Nanobody recognition of a stress-response A/B barrel domain

A protein surface that mixes aromatic rings, aliphatic side chains and charged groups poses a double problem. A binder has to cover the nonpolar parts closely enough to displace water, while giving any polar group it buries a new partner. Here that surface belongs to a stress-response A/B barrel domain-containing protein, and the binder is a nanobody. All structures and binding effects described are predicted by computation; none has been measured.

The target sequence is: MMIARWSIEAKFGHKPEVVAEMQRWLREIGSQVGWTPERVRLLNGSIGARESTIQSEVEIADLAELDAVWRKLGSLDAHAAWSRALEPHVVSGTQRWDIFRVIG

The starting nanobody is: QVKLQESGGGLVQPGESLTLSCAVSVRLEDLILNGWYRQAPGKQREMVASIILPEIIVYLDSVKGRFTVSRDNTKNTVKLQMNSLKPEDTAIYYCNALEQKLGRFTGYWGQGTQVTVSS

Here is the predicted structure of the unmutated complex.
Amino acid sequence: MMIARWSIEAKFGHKPEVVAEMQRWLREIGSQVGWTPERVRLLNGSIGARESTIQSEVEIADLAELDAVWRKLGSLDAHAAWSRALEPHVVSGTQRWDIFRVIG
Amino acid sequence: QVKLQESGGGLVQPGESLTLSCAVSVRLEDLILNGWYRQAPGKQREMVASIILPEIIVYLDSVKGRFTVSRDNTKNTVKLQMNSLKPEDTAIYYCNALEQKLGRFTGYWGQGTQVTVSS
């Protein structure tokens, strides 16, 4: 079992828009790739992590699931449109994927 | 636009080896996924080997230990070394890449190269 985490930095004053777009992604797109609200957590930095940091994390069975989901997202027009709607609100170059093995 | 060109397919005997090569028109470091799929007659396309950024590799279980995927970042090529080939490996092999810009994924496929392992 593994955790896939995507991180992004919101522009100053744009955090509400970033959060709204990520919540919309979960409602409208996540189900099409099996990343449902029961599986996905949305996180915002508090202590240690920056207040500007927004993260999405999901438990995945293995890296084959991650490969399949990423390729499926690449075929969805709605995902591409979501990405474009997000662009004005985030700091360019700050996105990052981190993949973890679950130890416990 | 990312362009992918496969080469190295052909007809071989069981137990022989082939090396497939894929020339990629962009830096391999800019791809979040790059690898090989195959499609046998009457079957769905399946992942054979995938390189996940930076160097994590996933293989189809039936090819583990026989196939090796690798990349050369200086030549922008991805190779699939196929050893101990079996008739069930007969398929069209496709190079595939996935580019990511701010959560937006764009997928690219090559034209495919035929691998035939005689029975």

Residues are numbered sequentially along each chain, without an antibody numbering scheme. At the start, the nanobody's CDR1 and CDR2 loops meet a helical stretch of the target bearing L63, D67, W70 and R71. CDR3 reaches from there toward the target's helical residues H79, S83 and E87 and its strand residue W97. Each step mutates the current lead, the best design so far, and is judged against it.

The first step combines R104Y and F105I in CDR3, and predicted affinity decreases. In the starting design, R104 forms a salt bridge with target E87, while F105 rests against target W70, L73 and H79. The mutant cannot be placed on the target with confidence, so its contacts offer no explanation. Both mutations are dropped.

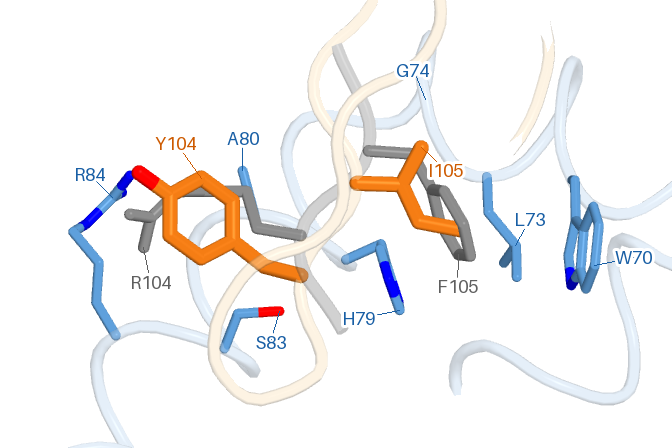
F105I and R104Y near target W70, L73, H79, S83 and R84, with old side chains in gray, new ones in orange and target residues in blue. The close-ups each come from a single predicted structure, whose polar contacts are dashed; the text goes by what most predictions agree on, which may be fewer bonds.

Next come I32L in CDR1, I56D in CDR2 and G103L in CDR3, which give a large predicted gain and become the current lead. Positions 32 and 56 keep their respective contacts with target W70 and L63. Glycine 103 offered only backbone hydrogen bonds, whereas leucine lies against target W6, S83, L86, E87 and Q95 and bonds through its backbone to H79 and S83. The added burial plausibly outweighs the loss of R104's salt bridge, although the three mutations share the credit.

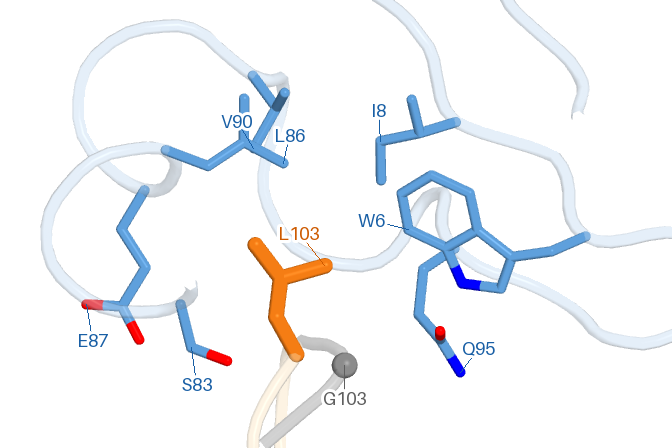
G103L beside target W6, S83, L86, E87 and Q95.

F105W is predicted to impair binding and is set aside. Tryptophan touches the same target residues as phenylalanine: W70, L73, H79 and W97. Nearby, however, the binder loses hydrogen bonds from Q100 to target W97 and from the L103 backbone to target H79. The larger ring may displace the loop without finding new partners.

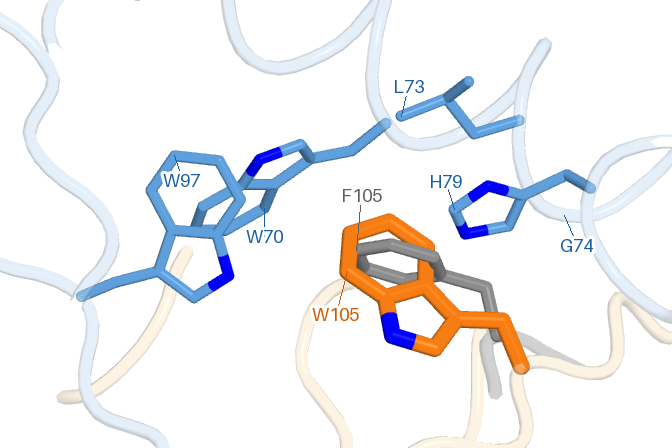
F105W among target W70, L73, H79 and W97.

With Q100Y in CDR3, predicted affinity increases, and the mutation is kept. Glutamine hydrogen-bonded to target Q95 and W97. Tyrosine instead lies against both and makes a hydrogen bond to target W6. A broad ring with a polar tip appears to suit this patch of tryptophans and an amide, even though L103 gives up its contact with W6 and its backbone bond to S83.

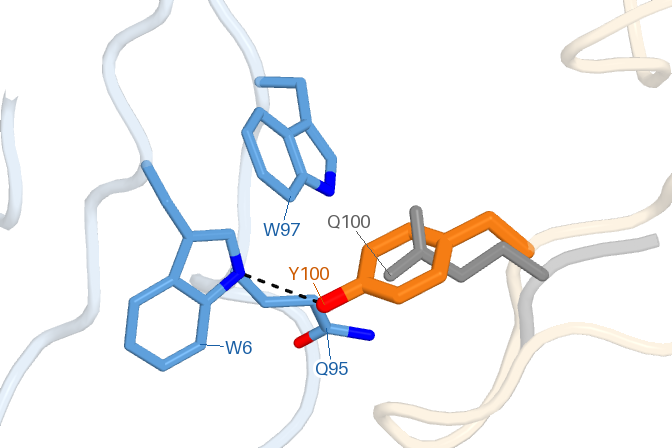
Q100Y beside target W6, Q95 and W97.

The CDR3 pair L102R and L103H brings a predicted loss, leaving the current lead unchanged. Position 102 only grazes the target with either side chain. At 103, histidine retains contact with target Q95 but not L86 or E87, and the backbone bond moves from target H79 to S83. The contacts point to 103 as the likelier cause.

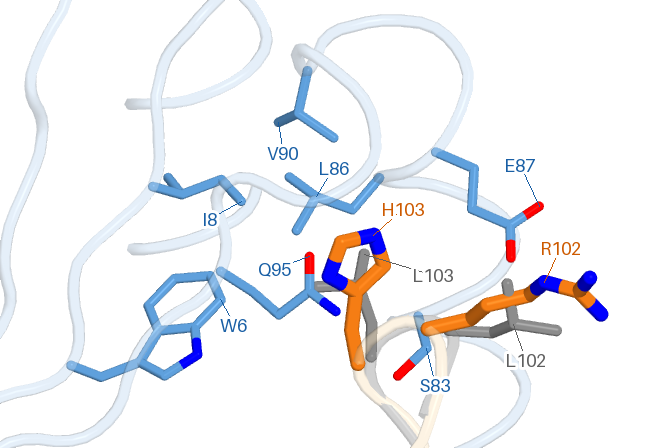
L103H and L102R near target S83, L86, E87 and Q95.

Y100G is expected to reduce affinity, so tyrosine stays. Removing the side chain removes the hydrogen bond to target W6 and the cover over W97, leaving only a faint contact with Q95. Glycine may also make the loop more flexible and more costly to order.

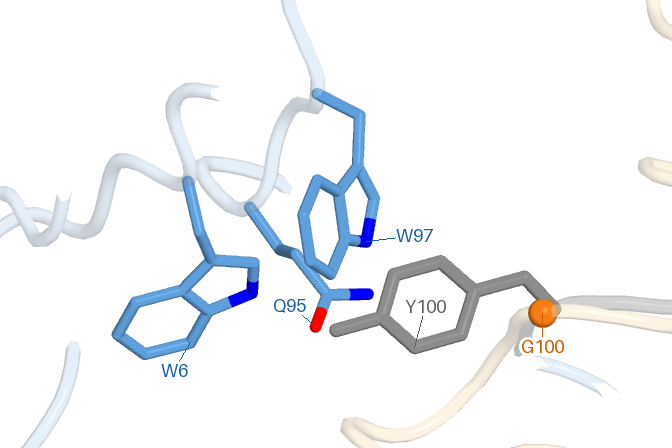
Y100G with target W6, Q95 and W97.

When L103H is made alone, predicted binding is weaker, and it is rejected. Histidine reaches target V90 and Q95 but again loses L86, E87 and the backbone bond to H79. This mutation is therefore enough for a loss without L102R. A flat, polar ring seems to fit this recess less well than a branched hydrocarbon.

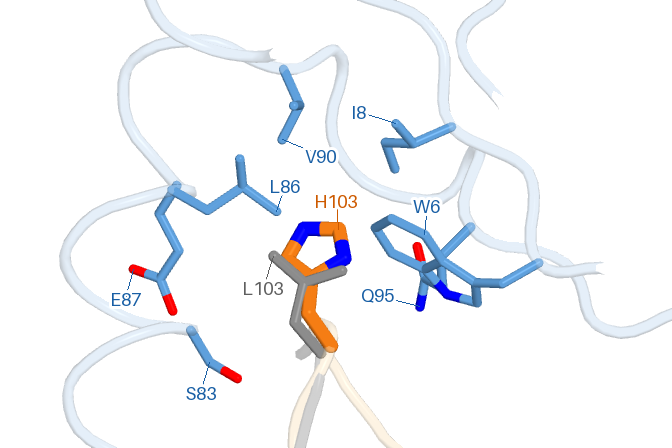
L103H among target S83, L86, E87, V90 and Q95.

Combining L98M, Y100F and F105L in CDR3 produces a large predicted loss, and none is retained. Methionine 98 touches target R71 in place of W70. Phenylalanine 100 contacts target W6, Q95 and W97 but lacks tyrosine's hydrogen bond. Leucine 105 keeps target W70 and L73 while losing G74, H79 and W97. With several contacts eroding at once, the cost of each is unresolved.

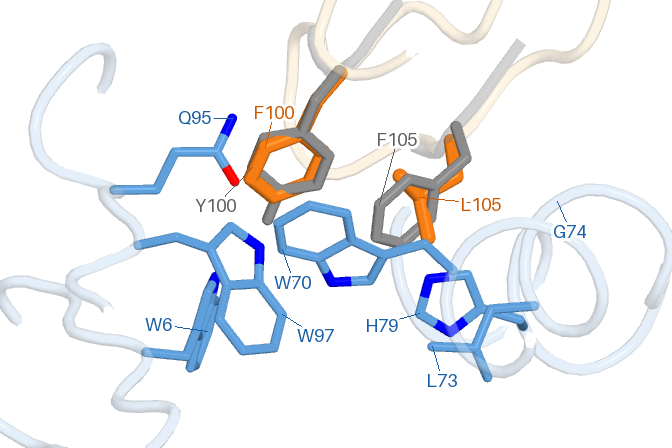
F105L and Y100F with target W6, W70, L73, H79, Q95 and W97.

Y100V lowers predicted affinity and is discarded. Valine makes no persistent contact with the target, where tyrosine engaged W6, Q95 and W97. Taken with the glycine result, this suggests that the position needs reach, which a short nonpolar side chain cannot supply.

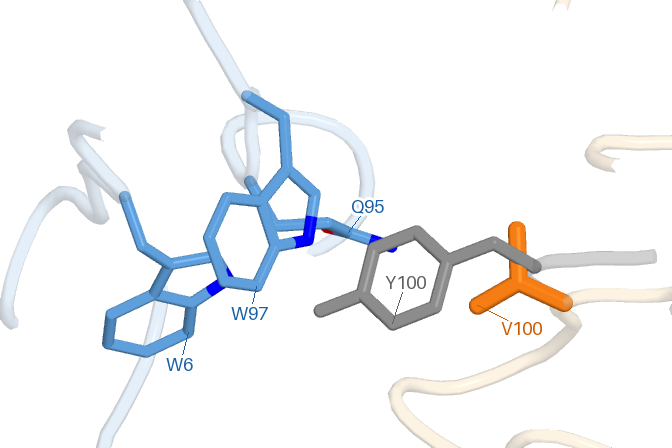
Y100V near target W6, Q95 and W97.

I52F in CDR2, together with G107Q in CDR3, is predicted to improve binding, and both enter the current lead. Isoleucine 52 touched target L63 and W70; phenylalanine also covers L66 and D67. Glutamine 107 lies along target R71 and hydrogen-bonds to it, where glycine had no lasting contact. Either addition could account for the gain, which comes despite binder L33 losing contact with target D67 and R71.

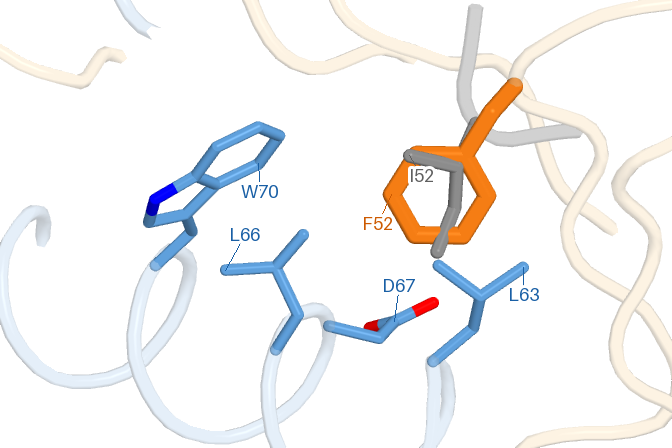
I52F against target L63, L66, D67 and W70.

Predicted binding weakens with S50Y and F52I in CDR2, so neither is carried forward. Tyrosine 50 preserves serine's hydrogen bond to target D67 and also leans against that residue. Isoleucine 52, however, touches only target L63, giving up L66, D67 and W70. The added bulk at 50 apparently does not replace the ring at 52.

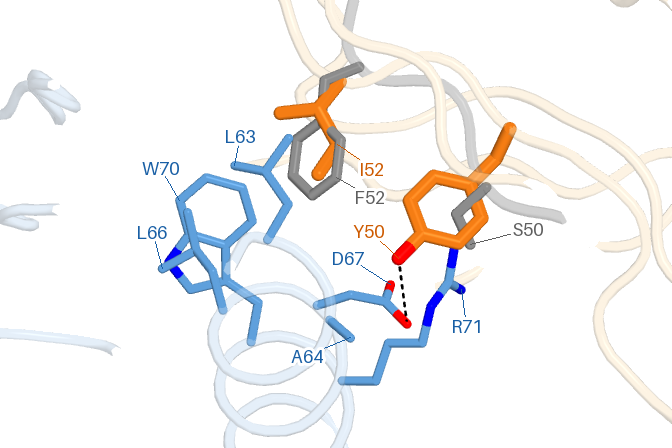
F52I and S50Y beside target L63, L66, D67 and W70.

N34V in CDR1, with E55G and V58L in CDR2, gives a predicted loss, and the set is dropped. Position 34 has no stable target contact before or after. Glycine 55 loses a marginal contact with target R101, and leucine 58 keeps target A64 while trading L63 for D67. These small shifts do not clearly explain the result.

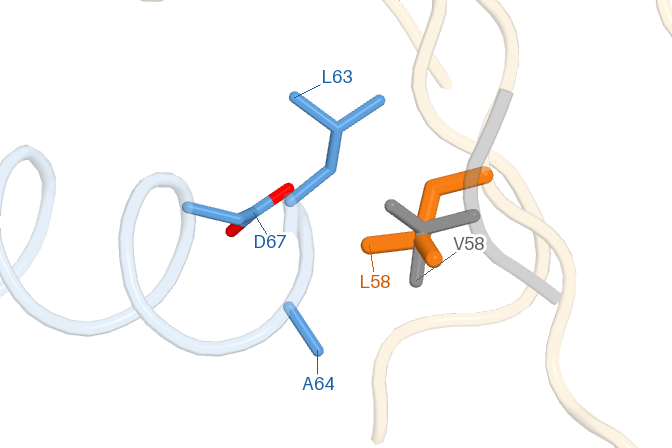
V58L near target L63, A64 and D67.

F52P is predicted to weaken binding, and phenylalanine remains. Proline reaches only target L63, leaving L66, D67 and W70 without this partner. Its constrained backbone may contribute, but the similar retreat with isoleucine suggests that coverage of the helix is what matters.

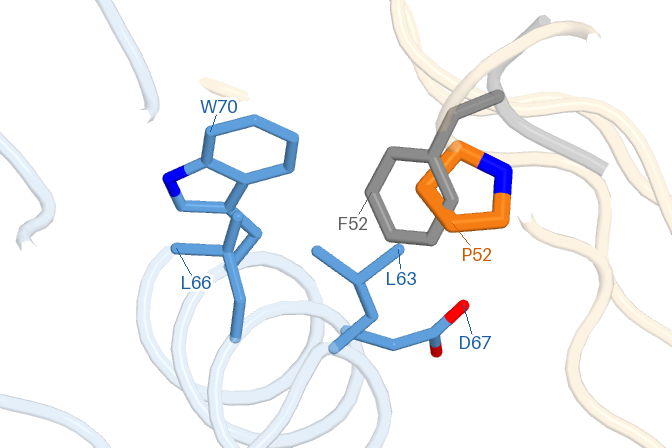
F52P with target L63, L66, D67 and W70.

The next step makes L32A, I57E and L98Y, one in each CDR, and predicted affinity falls sharply; the current lead stands. Alanine 32 still touches target W70, and position 57 remains peripheral. Tyrosine 98 adds hydrogen bonds to target D67 and contact with R71, but binder N96 loses its bond to R71 and F52 loses contact with D67. New hydrogen bonds may be a poor bargain if they disturb established neighbors, although the cause is not isolated.

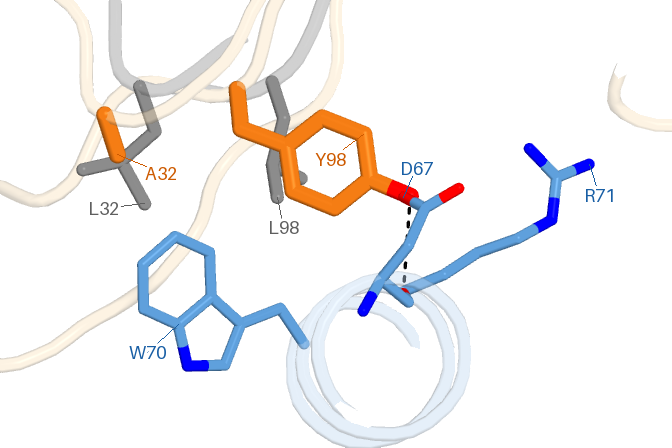
L98Y and L32A near target D67, W70 and R71.

L33T, N34V and V58L are together expected to enhance affinity, and all three are adopted. Threonine 33 exchanges leucine's contact with target W70 for a hydrogen bond to R71. Valine 34 stays clear of the target, and leucine 58 touches only A64. Elsewhere, binder S50 loses its bond to target D67, while L103 regains its backbone bond to S83. Because N34V and V58L earlier accompanied a loss, threonine is the likely contributor, but that earlier set also contained E55G.

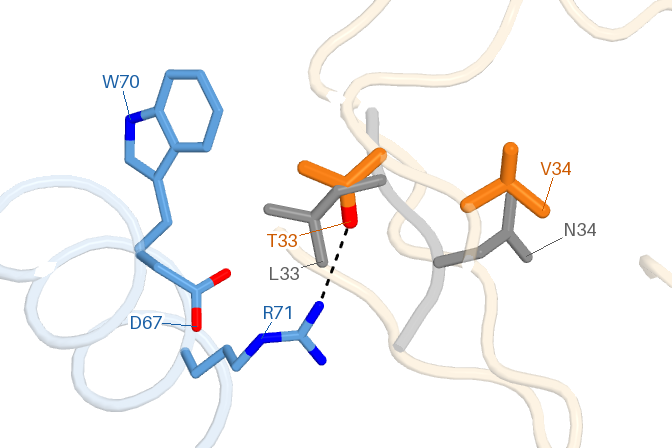
L33T and N34V near target D67, W70 and R71.

Predicted binding is much weaker with L58A, L102I and F105Q, which are all rejected. Alanine 58 shifts from target A64 to L63, and isoleucine 102 gains contact with E87. Glutamine 105 keeps target W70 and L73 and hydrogen-bonds to H79, but loses W97, and the L103 backbone releases H79. An amide is probably a poor substitute for a phenyl ring in such aromatic surroundings.

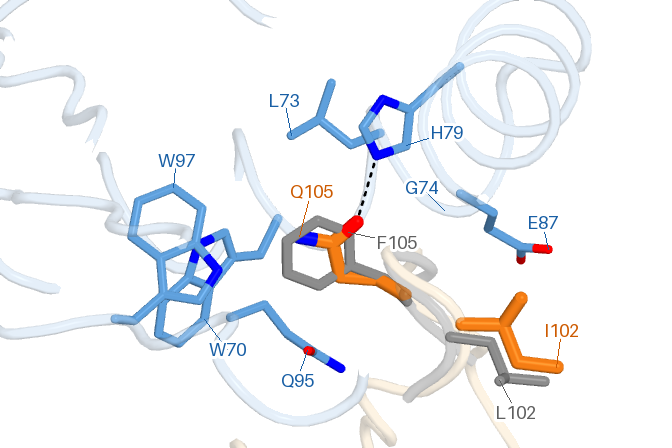
F105Q and L102I with target W70, L73, H79, E87 and W97.

L98F with L103Q is expected to reduce affinity and is not kept. Position 98 contacts target W70 and R71 either way. Glutamine 103 reaches target I8 and hydrogen-bonds to Q95, but loses L86, E87 and the backbone bond to S83. Binder R104 recovers its salt bridge with target E87, yet the polar gains apparently fail to repay the loss of leucine's fit.

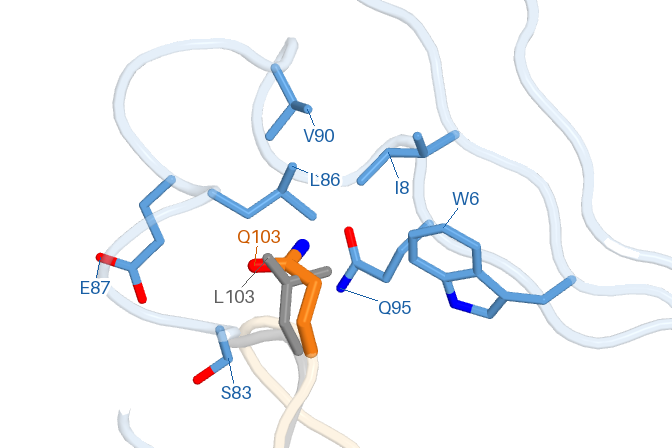
L103Q among target I8, S83, L86, E87 and Q95.

A predicted loss follows Y100S, L102Q and R104K, so the current lead holds. Serine 100 hydrogen-bonds to target Q95 but reaches neither tryptophan. Position 102 stays marginal, and lysine 104 reproduces arginine's contacts, including its proximity to the like-charged target R84. The missing ring is the most plausible cause.

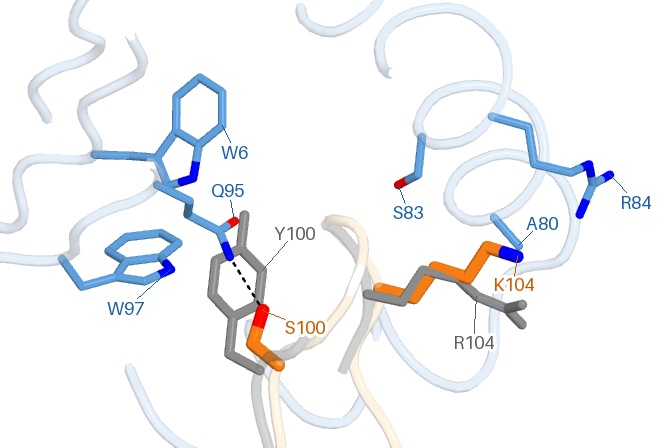
R104K and Y100S with target W6, A80, S83, R84, Q95 and W97.

E29D, Y100Q and L103G are predicted to impair binding greatly and are discarded. Position 29, in CDR1, has no settled target contact in either form. The other two mutations restore starting residues: glutamine 100 bonds to target W97 but loses W6, and glycine 103 offers only backbone bonds. Binder L102 picks up contacts with target E87 and V90, apparently too little to compensate.

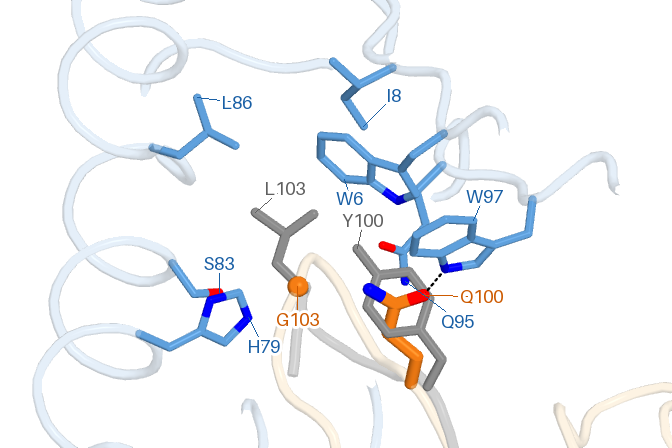
L103G and Y100Q near target W6, H79, S83, L86, Q95 and W97.

The best design overall is the one formed by adding L33T, N34V and V58L, and it also carries I32L, I52F, I56D, Q100Y, G103L and G107Q. Its predicted binding is much stronger than that of the starting nanobody, and its interface is modelled with confidence.

Its sequence is: QVKLQESGGGLVQPGESLTLSCAVSVRLEDLLTVGWYRQAPGKQREMVASIFLPEDILYLDSVKGRFTVSRDNTKNTVKLQMNSLKPEDTAIYYCNALEYKLLRFTQYWGQGTQVTVSS

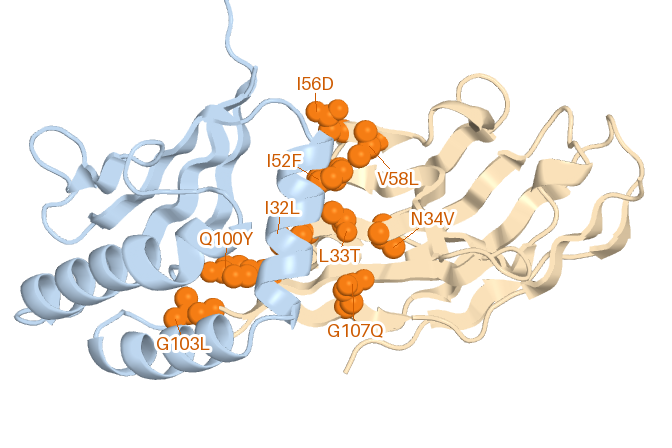
The whole final complex, with the target in pale blue, the binder in pale orange and side chains that differ from the start as orange spheres.

For this target, the predictions favor closely fitted, largely nonpolar side chains at four binder positions. Tyrosine at 100 covers target W6, Q95 and W97 and supplies a hydrogen bond. Leucine at 103 fits beside target L86 while its backbone bonds to H79 and S83. Phenylalanine at 105 sits among target W70, L73, H79 and W97, and phenylalanine at 52 spans the helix from L63 to W70. Binder L32 and L98 add further cover over target W70.

Around this core, the predictions favor neutral hydrogen-bonding partners for target R71, provided by binder T33, Y37, N96 and Q107. In the final model, binder D56 also forms a salt bridge with target R101, though none of these polar contacts is tested in isolation. The changes to avoid are short side chains at 100, glycine or polar residues at 103, smaller residues at 52, and replacement of F105, even by the larger tryptophan. An extra hydrogen bond or salt bridge is not expected to help when it comes at the cost of that core fit.